Q: The target is a DUF3024 domain-containing protein from the unclassified Parcubacteria group.

Target sequence: MDKFIEKIEKKFKVPDRAADKVHMKAEKVHGGYLIYESRLKWDDEKEWIKIEAAKIIFRKNPEKFLIYWKRASGKWEFYAGCRSFASALNIIDKDSHGCFWG

Starting antibody Fv, with each chain numbered sequentially: VH: QVQLVQSGAEVKKPGSSVKVSCKASGGSFSQFAISWVRQAPGQGLEWMGGISPILGTTNYAQKFQGRVTITADESTSTAYMELSSLRSEDTAVYYCARGGGDKGNTSRRIGTSFEIWGQGTTVTVSS VL: QSALTQPASVSASPGQSITISCTGTSSDIGGLDSVSWYQQHPGKAPKLLIFDVSKRPSGVSHRFSGSKSGNTASLTISGLQAEDEADYYCSSLDSNGELVFGTGTKVTVL

Modelled complex:
Amino acid sequence: MDKFIEKIEKKFKVPDRAADKVHMKAEKVHGGYLIYESRLKWDDEKEWIKIEAAKIIFRKNPEKFLIYWKRASGKWEFYAGCRSFASALNIIDKDSHGCFWG
Amino acid sequence: QVQLVQSGAEVKKPGSSVKVSCKASGGSFSQFAISWVRQAPGQGLEWMGGISPILGTTNYAQKFQGRVTITADESTSTAYMELSSLRSEDTAVYYCARGGGDKGNTSRRIGTSFEIWGQGTTVTVSS
Amino acid sequence: QSALTQPASVSASPGQSITISCTGTSSDIGGLDSVSWYQQHPGKAPKLLIFDVSKRPSGVSHRFSGSKSGNTASLTISGLQAEDEADYYCSSLDSNGELVFGTGTKVTVL
């Protein structure tokens, strides 16, 4: 298991009572990881949908973690850089500017 | 289809509290946030706060912090809004509302856009 | 949290198009994509017309369209009909994660 996927999925784990309808997931993408919600569609509960929340892109020299959020147009926009993966997850979790969770 | 059905009209005295219920049917309750929005007579819409049943978290508008309590009971698919220390300015129609299936919000977002609305509950505060 | 600014009223004849403005700041409408528009008939709950600036929920007429430029969002109603006579509200997240509604616009069909 990819250790960064494990950290993301642990950080954003939904309560067990909701786990059959909602999952917070990560997947590897070019240069980093995508964080998304996988859930049953609210109006019919038959179709699973994917809602992309954030990307973390790894940069080297120096090591940095670049955080992106998805605009309504579908474009990924830079939010902030930080020095650790844990800090990137905390920034996404707090969502101080309303960018990541919709 | 999803419906939100609210409790009936209330007449209250200043200084008292009111608790309005909002029962969801025809869809999942735990996956989406429920928000409360009020509208005083002849006035616009005012967001009061909301609750995420999945996370058990609340977010209150600063104006109502300390006077409003929003809760949810998953076993009955019902959300509640309690407003304390009522004044005549609190006379309004109180709506519960939630997002719909087509919007791009996650289950963690409280109070962004509302496709499904309750019928409204009139609260009158008079001496 | 300050309300978003809308014109108090707009009127036009059937078949015409109207545009309703909703003005905020660079930290809400300008910087985020969370603008919604609602229609409200007297005595009824609001109905969502537009979310995420320009998207329509299923079942909402293509006569309603949304856009933004800078700190101002706009709702356009084309082919105005008698049933479009209602109050219209915009909303947006502010920079503190609170939802803010606009001041409201009464549309009159002449």
């Amino acid at each position: 298991m990819d250790k960064f996927i494990e950290k993301i999925e642990k950080k954003f784990k939904v309560p067990d009572r909701a786990a059959d309808k909602v999952h917070m997931k990560a997947e590897k993408v070019h240069g980093g990881y995508l964080i998304y919600e996988s859930r049953l569609k609210w109006d019919d509960e038959k179709e699973w949908i994917k809602i992309e929340a954030a990307k973390i892109i790894f940069r080297k020299n120096p090591e940095k973690f670049l955080i992106y959020w998805k605009r309504a147009s579908g474009k990924w926009e830079f939010y902030a850089g930080c020095r650790s993966f844990a800090s990137a997850l905390n920034i996404i979790d707090k969502d101080s500017h309303g960018c990541f969770w919709g | 289809q999803v419906q939100l059905v609210q409790s009936g009209a209330e007449v209250k005295k200043p200084g008292s509290s009111v608790k309005v219920s909002c029962k969801a049917s025809g869809g999942s309750f735990s996956q989406f946030a429920i928000s409360w929005v009020r509208q005083a007579p002849g006035q616009g819409l005012e967001w009061m706060g909301g609750i995420s049943p999945i996370l058990g978290t609340t977010n209150y508008a600063q104006k109502f912090q300390g006077r409003v309590t929003i809760t949810a009971d998953e076993s009955t698919s019902t959300a509640y809004m309690e407003l304390s220390s009522l004044r005549s300015e609190d006379t309004a129609v109180y709506y519960c509302a939630r997002g719909g299936g087509d919007k791009g919000n996650t289950s963690r977002r409280i109070g962004t856009s509302f496709e499904i609305w309750g019928q409204g509950t009139t609260v009158t505060v008079s001496s | 949290q300050s309300a978003l600014t809308q014109p108090a009223s707009v009127s036009a004849s059937p078949g015409q198009s109207i545009t309703i403005s909703c003005t905020g700041t660079s930290s809400d409408i300008g910087g985020l994509d969370s603008v919604s528009w609602y229609q409200q008939h007297p005595g009824k709950a609001p109905k969502l017309l537009i979310f995420d600036v320009s998207k329509r929920p299923s079942g909402v007429s293509h006569r309603f369209s949304g856009s933004k430029s800078g700190n101002t969002a706009s709702l356009t109603i084309s082919g105005l009909q008698a049933e479009d006579e209602a109050d219209y509200y915009c909303s947006s997240l502010d920079s503190n994660g609170e939802l803010v509604f606009g001041t409201g616009t009464k549309v009159t069909v002449l």

A: All structures and outcomes here are model predictions, untested by experiment.

Q: Light-chain Gly97, in CDR-L3, has no steady contact with the target. What does G97P do?

A: Predicted affinity is higher, and this becomes the working design. Pro97 rests against target Gly98. Its ring probably adds nonpolar surface and may also stiffen the loop.

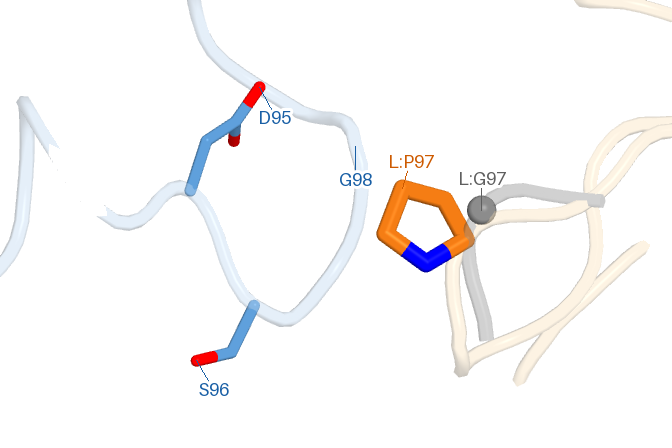
Light-chain G97P near target Asp95, Ser96 and Gly98, with the old side chain gray, the new one orange and target residues blue. Here and below, any dashes link polar atoms that lie close in one sampled model; the description keeps to bonds found in a majority of the models.

Q: Heavy-chain Ile54, in CDR-H2, touches target Ala18 and hydrogen-bonds to Arg17 through its backbone. How does I54L fare?

A: It ranks lower. Leu54 keeps both contacts and reaches target Val14 and Pro15, while heavy-chain Gln31 loses target Trp42. These changes do not clearly explain the drop.

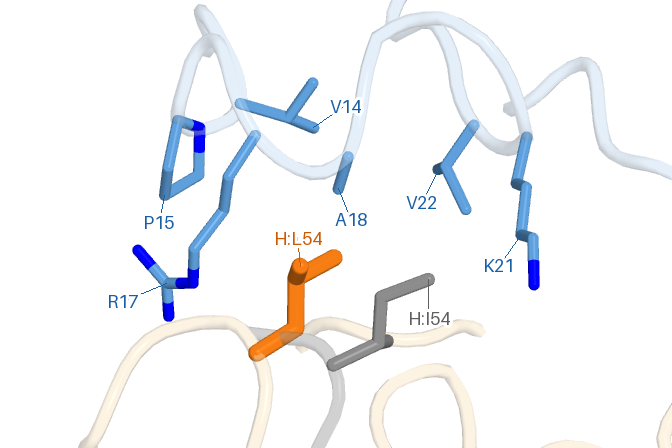
Heavy-chain I54L beside target Val14, Pro15, Arg17 and Ala18.

Q: What about heavy-chain G100Q, where the CDR-H3 glycine just brushes target Asp43?

A: Computed binding goes down. Gln100 only grazes target Trp42, so the loop may be giving up glycine's flexibility for little return.

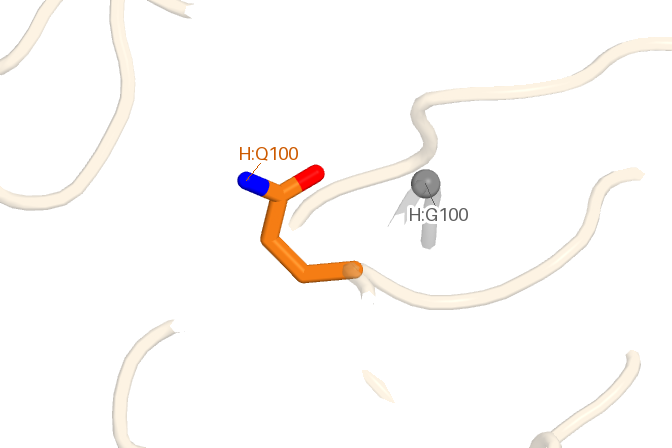
Heavy-chain G100Q, with no target residue close enough to draw.

Q: Next is heavy-chain Q31M+S107T+R109S. In CDR-H1, Gln31 touches target Lys21 and Trp42 and hydrogen-bonds to Glu45. In CDR-H3, Ser107 hydrogen-bonds to target Glu37, while Arg109 forms a salt bridge with Asp95, lies against Trp101 and Gly102, and bonds to the Gly102 backbone.

A: Predicted binding is improved, and all three replacements join the working design. Met31 contacts target Lys21 and Val22. Thr107 keeps the Glu37 bonds and nestles against Val22 and Glu37, while Ser109 retains only the Gly102 bond. Heavy-chain Arg108 also gains target Met24. Nonpolar contact around Val22 may outweigh the lost salt bridge, but no single replacement can take the credit.

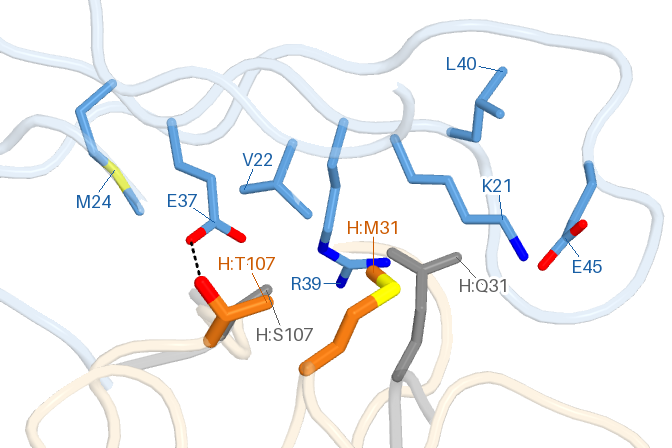
Heavy-chain Q31M+S107T with target Lys21, Val22, Glu37 and Glu45.

Q: And heavy-chain G101D+D102P with light-chain S95G? The Gly101 backbone bonds to target Arg39, Asp102 sits near the like-charged Asp43, and Ser95 skims Ser96 and His97.

A: This ranks about the same and is set aside. Asp101 forms a salt bridge with target Arg39 and contacts Lys41 and Trp42. Pro102 has no steady partner, and Gly95 remains peripheral. Since Asp101 now lies near target Asp43, the repulsion may simply have moved.

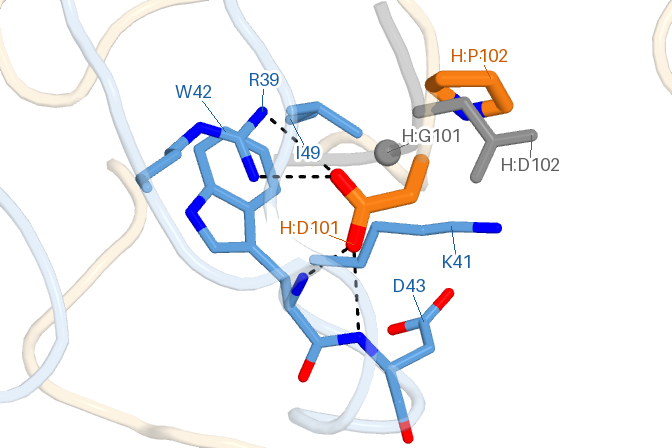
Heavy-chain G101D+D102P near target Arg39, Lys41, Trp42 and Asp43.

Q: Heavy-chain Arg108 lies against target Phe12, Met24 and Trp101 and forms a salt bridge with Asp93. Heavy-chain Ile54 now only grazes target Pro15 and Ala18, and light-chain Leu93 touches target Gly98. What follows from heavy-chain I54V+R108L with light-chain L93I?

A: Predicted affinity is much lower. Leu108 keeps target Met24 and Trp101 but loses Phe12 and the salt bridge. Val54 meets Pro15 and Arg17, while Ile93 scarcely reaches Gly98. Losing arginine's charge and reach is a plausible cause, though the other replacements may contribute.

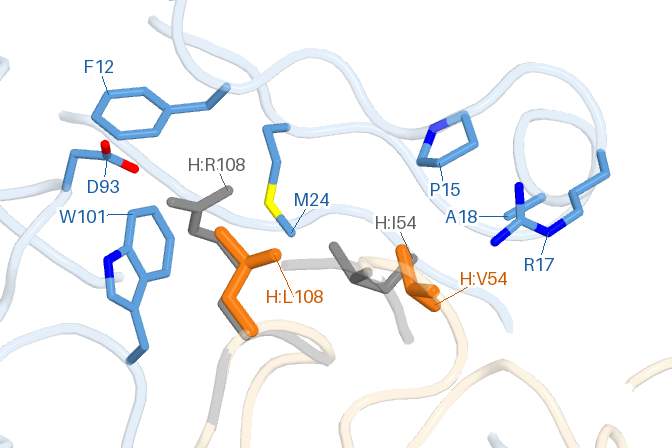
Heavy-chain I54V+R108L with target Phe12, Pro15, Arg17, Asp93 and Trp101.

Q: How does heavy-chain G100F+R108K+S109G compare? Besides the Arg108 contacts, it involves the backbone bond from Gly100 to target Trp42 and the Ser109 bond to Gly102.

A: The mutant is expected to be a weaker binder. Lys108 preserves the salt bridge and the contacts with target Phe12 and Trp101, but not Met24. Phe100 finds no steady partner, and Gly109 bonds to the target Trp101 backbone. The retained charge may limit the loss, and replacing Gly100 may again be costly.

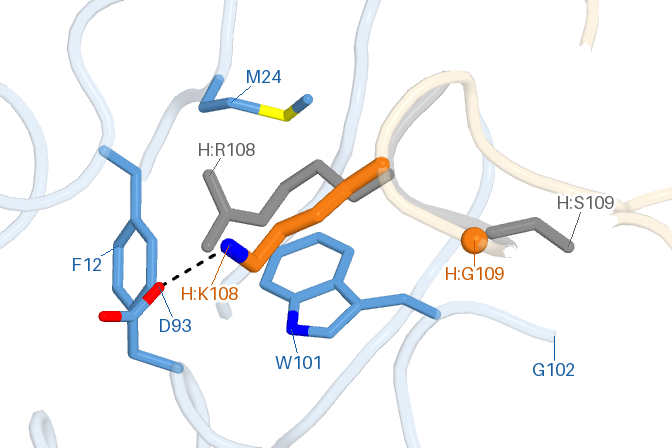
Heavy-chain R108K+S109G beside target Phe12, Asp93, Trp101 and Gly102.

Q: Heavy-chain R98F+R108I replaces an arginine that brushes target Trp42 and the one paired with Asp93. What happens?

A: Computed binding goes down sharply. Phe98 settles against target Trp42, and Ile108 keeps Met24 and Trp101. The Phe12 contact and salt bridge disappear, and heavy-chain Thr106 loses target Ile51. Nonpolar bulk at 108 seems a poor substitute for arginine.

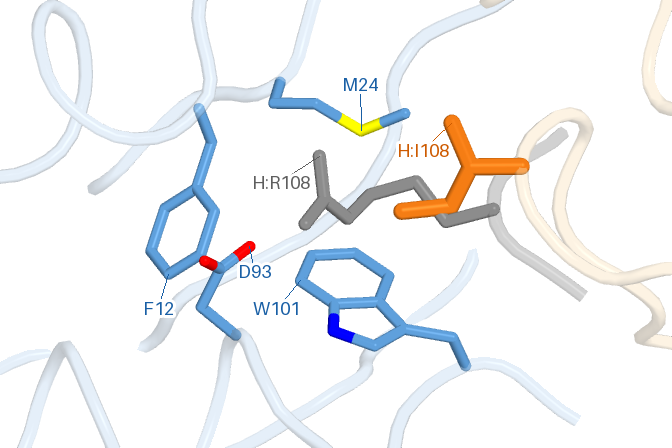
Heavy-chain R108I with target Phe12, Met24, Asp93 and Trp101.

Q: Heavy-chain Ser30 makes only glancing contact with target Arg17. What does S30D do?

A: Predicted binding is essentially unchanged, so Ser30 stays. Asp30 forms no steady contact, suggesting that a nearby opposite charge is of little use unless the side chains meet.

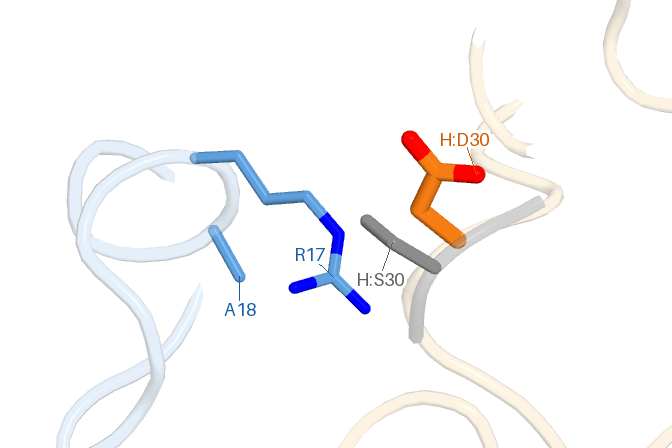
Heavy-chain S30D near target Arg17 and Ala18.

Q: Now heavy-chain G104E+T106A with light-chain D33Y. Gly104 skims target Ile51 and Gly102. Thr106 fits against Glu37, Ile51 and Trp101 and hydrogen-bonds to the Trp101 backbone. Asp33, in CDR-L1, forms a salt bridge with target Arg71 and both touches and bonds to Ala72.

A: It ranks far lower, and the binder shifts on the target. Glu104 and Ala106 make backbone bonds to target Arg39 and Glu37 respectively, while Tyr33 meets His97. Losing the Trp101 bonds and the Arg71 salt bridge together probably loosens both chains' hold.

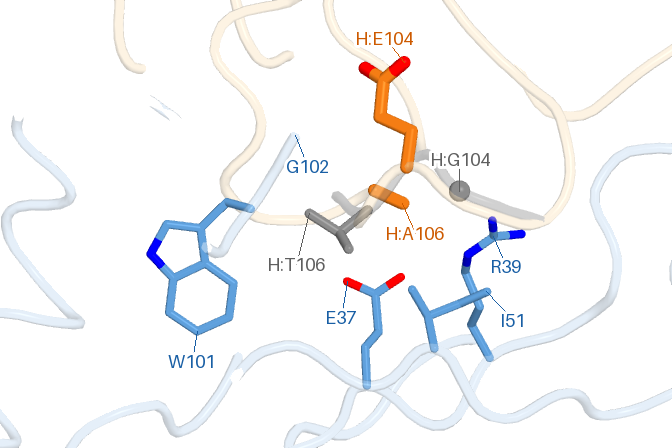
Heavy-chain G104E+T106A with target Glu37, Arg39, Ile51 and Trp101.

Q: What of heavy-chain G101L+T106V+S109Y, whose original residues bond to target Arg39, Trp101 and Gly102 respectively?

A: Predicted binding is reduced. All those bonds go, and Leu101 and Tyr109 hardly reach the target. Val106 contacts target Val22 and Arg39 instead, with a backbone bond to Glu37. The loop appears to trade well-placed hydrogen bonds for bulk it scarcely uses.

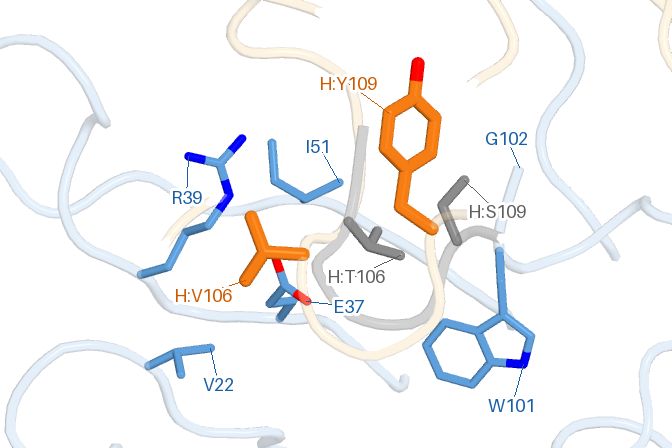
Heavy-chain T106V+S109Y near target Val22, Glu37, Arg39, Trp101 and Gly102.

Q: And heavy-chain R108P with light-chain S95A? Arg108 holds target Asp93 and its nonpolar neighbors, while Ser95 lightly touches Ser96 and His97.

A: The expected result is a much weaker binder. Pro108 has no steady contact, and Ala95 just brushes target Ser96. Heavy-chain Asn105 and Thr106 also lose backbone bonds to the target, so proline probably distorts the loop as well as removing the charge.

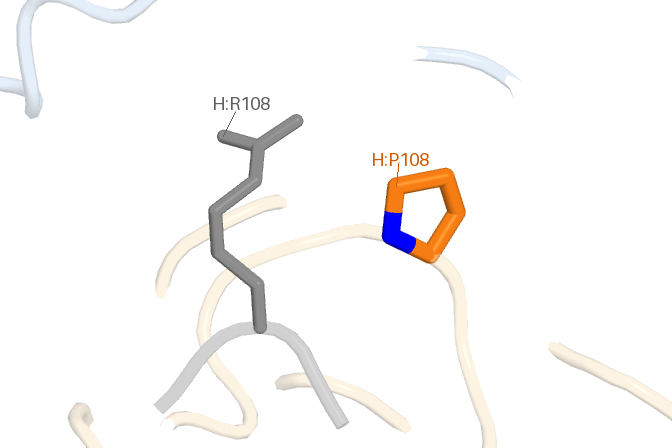
Heavy-chain R108P, with the old binder laid onto the new pose and no target residue close enough to draw.

Q: Heavy-chain Phe32 rests against target Arg39 and Trp42, and the light-chain Gly31 backbone bonds to target Arg71. How does heavy-chain F32Y with light-chain G31F fare?

A: Predicted affinity is about the same, and neither is kept. The old contacts persist, Tyr32 adds a hydrogen bond to target Arg39, and Phe31 reaches His97. Why these additions bring no gain is unclear.

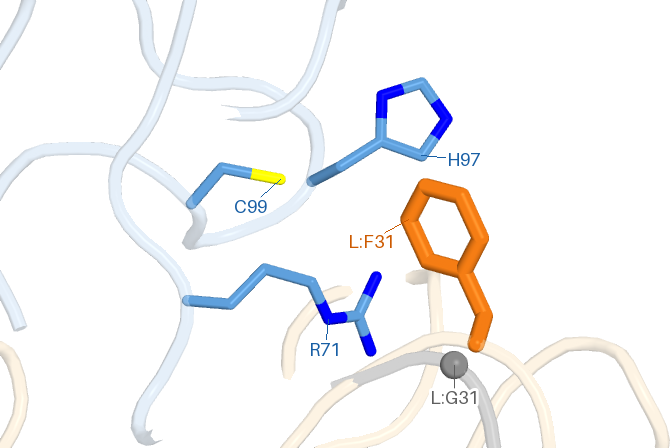
Light-chain G31F beside target Arg71, His97 and Cys99.

Q: What about heavy-chain F32Y alone, at that same Arg39 and Trp42 site?

A: Computed binding holds level, so Phe32 remains. Tyr32 again bonds to target Arg39, perhaps only replacing a bond to water. Either aromatic ring seems to serve.

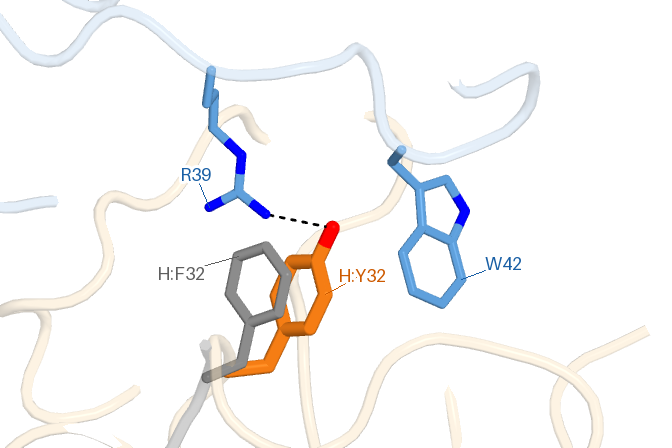
Heavy-chain F32Y with target Arg39 and Trp42.

Q: Heavy-chain G101Y+S109D alters the residues bonded to target Arg39 and Gly102. What is the effect?

A: Its rank hardly moves, and it is not carried forward. Tyr101 leans on target Trp42 and Asp109 on Gly102, which may offset the lost hydrogen bonds.

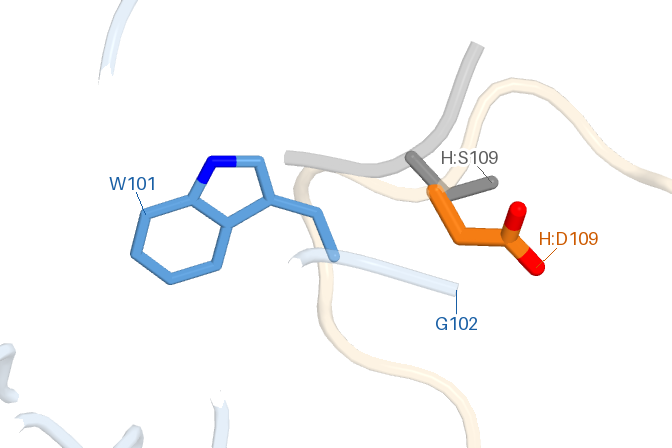
Heavy-chain S109D near target Trp101 and Gly102.

Q: Next is heavy-chain I54L+N105E. Ile54 grazes target Pro15 and Ala18, and the Asn105 backbone bonds to target Arg39.

A: This is expected to be a stronger binder and becomes the working design. Leu54 sits against target Pro15 and Ala18 with a backbone bond to Arg17, and heavy-chain Leu55 gains Pro15, although Arg108 loses Met24. Glu105 keeps the Arg39 bond and may suit that positive neighborhood, but shows no salt bridge. I54L alone ranked lower in an earlier background, so the gain could come from Glu105 or from the changed context.

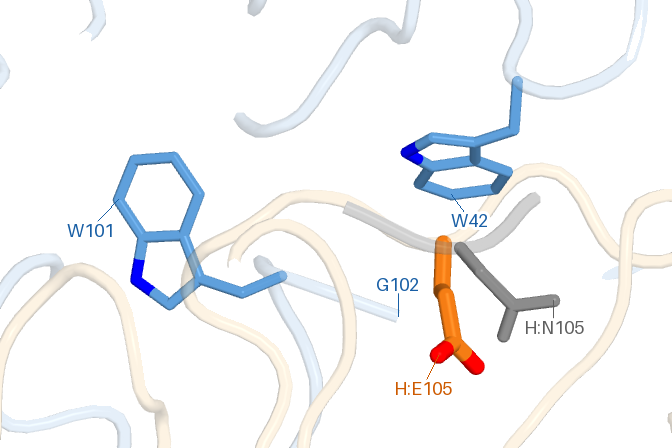
Heavy-chain N105E near target Trp42, Trp101 and Gly102.

Q: What about heavy-chain T106G with light-chain D94S? Thr106 still engages target Glu37, Ile51 and Trp101, while Asp94 skims His97.

A: Predicted binding is roughly unchanged, and the working design stands. Gly106 makes only faint contacts and Ser94 no steady ones. However, heavy-chain Ile110 and Thr112 pick up target Gly102, and light-chain Leu32 reaches target Trp69. This rearrangement may compensate for the missing threonine.

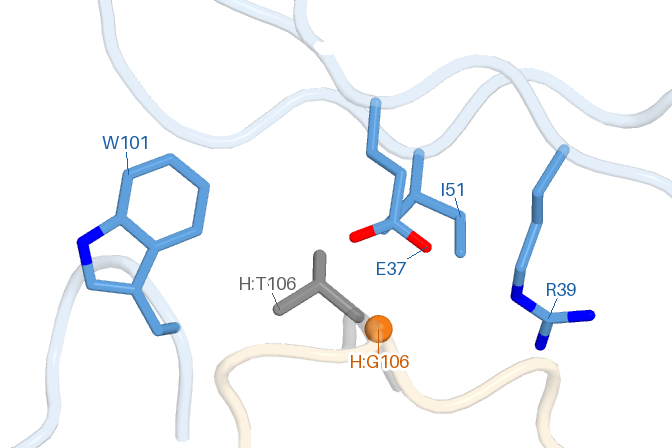
Heavy-chain T106G with target Glu37, Arg39, Ile51 and Trp101.

Q: And heavy-chain L55I+T106V? Leu55 touches target Pro15, and Thr106 has its Glu37 and Ile51 contacts and its bonds to Trp101.

A: Computed binding goes down. Ile55 leaves target Pro15 and merely brushes Arg17, while heavy-chain Met31 loses target Val22. Val106 fills threonine's site without the Trp101 bonds. Valine has a similar shape but no hydroxyl, which may matter here, though its effect is not isolated.

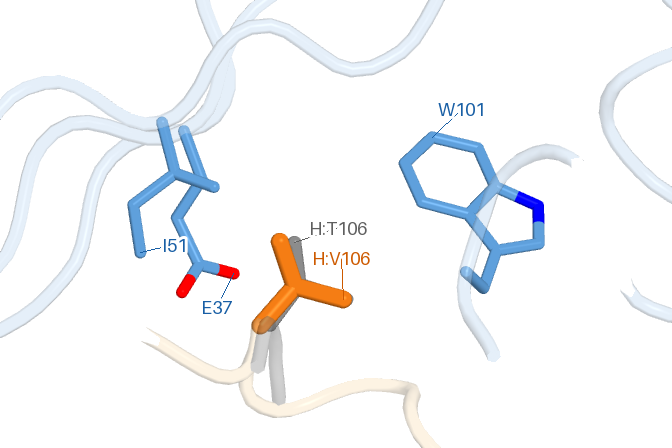
Heavy-chain T106V beside target Glu37, Ile51 and Trp101.

Q: Which design is best overall?

A: It combines light-chain G97P with heavy-chain Q31M+I54L+N105E+S107T+R109S. Its predicted affinity is far higher than the starting design's, and its interface is modelled with confidence.

Final sequences: VH: QVQLVQSGAEVKKPGSSVKVSCKASGGSFSMFAISWVRQAPGQGLEWMGGISPLLGTTNYAQKFQGRVTITADESTSTAYMELSSLRSEDTAVYYCARGGGDKGETTRSIGTSFEIWGQGTTVTVSS VL: QSALTQPASVSASPGQSITISCTGTSSDIGGLDSVSWYQQHPGKAPKLLIFDVSKRPSGVSHRFSGSKSGNTASLTISGLQAEDEADYYCSSLDSNPELVFGTGTKVTVL

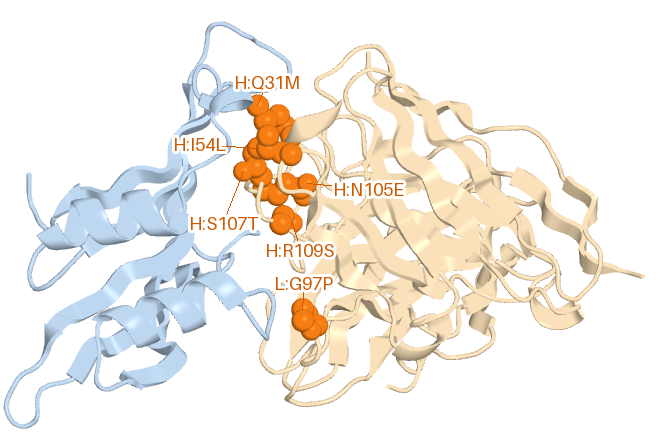
The final complex, with the target pale blue, the binder pale orange and side chains that differ from the start as orange spheres.

Q: What does this target want from a binder?

A: The predictions favor a CDR-H3 that combines hydrogen bonding with a long, positive side chain. Heavy-chain Arg108 pairs with target Asp93 and lies against Trp101. Every mutant replacing it ranks lower, and far lower when the charge goes, although all carry other replacements. Beside it, heavy-chain Thr106 and Thr107 offer small hydroxyl side chains to the target Trp101 backbone and Glu37, while Glu105 and Ser109 bond to target Arg39 and Gly102. Glycine can be accommodated at 106 when other contacts form.

Around this core, the favored heavy-chain residues are nonpolar: Met31 by target Val22, an aromatic ring at 32 by Trp42, and, in this background, Leu54 and Leu55 by Pro15. Heavy-chain framework Glu74 pairs with target Arg17. Light-chain Asp33 supplies a negative charge for target Arg71, and light-chain Pro97 is the only replacement shown to help on its own.

The predictions argue against a nonpolar residue or proline at heavy-chain 108, larger side chains at heavy-chain 100, valine at heavy-chain 106, and giving up the Trp101 bonds and Arg71 salt bridge together. Extra contacts at the rim often leave computed binding unchanged, so preserving the central polar contacts is the safer priority.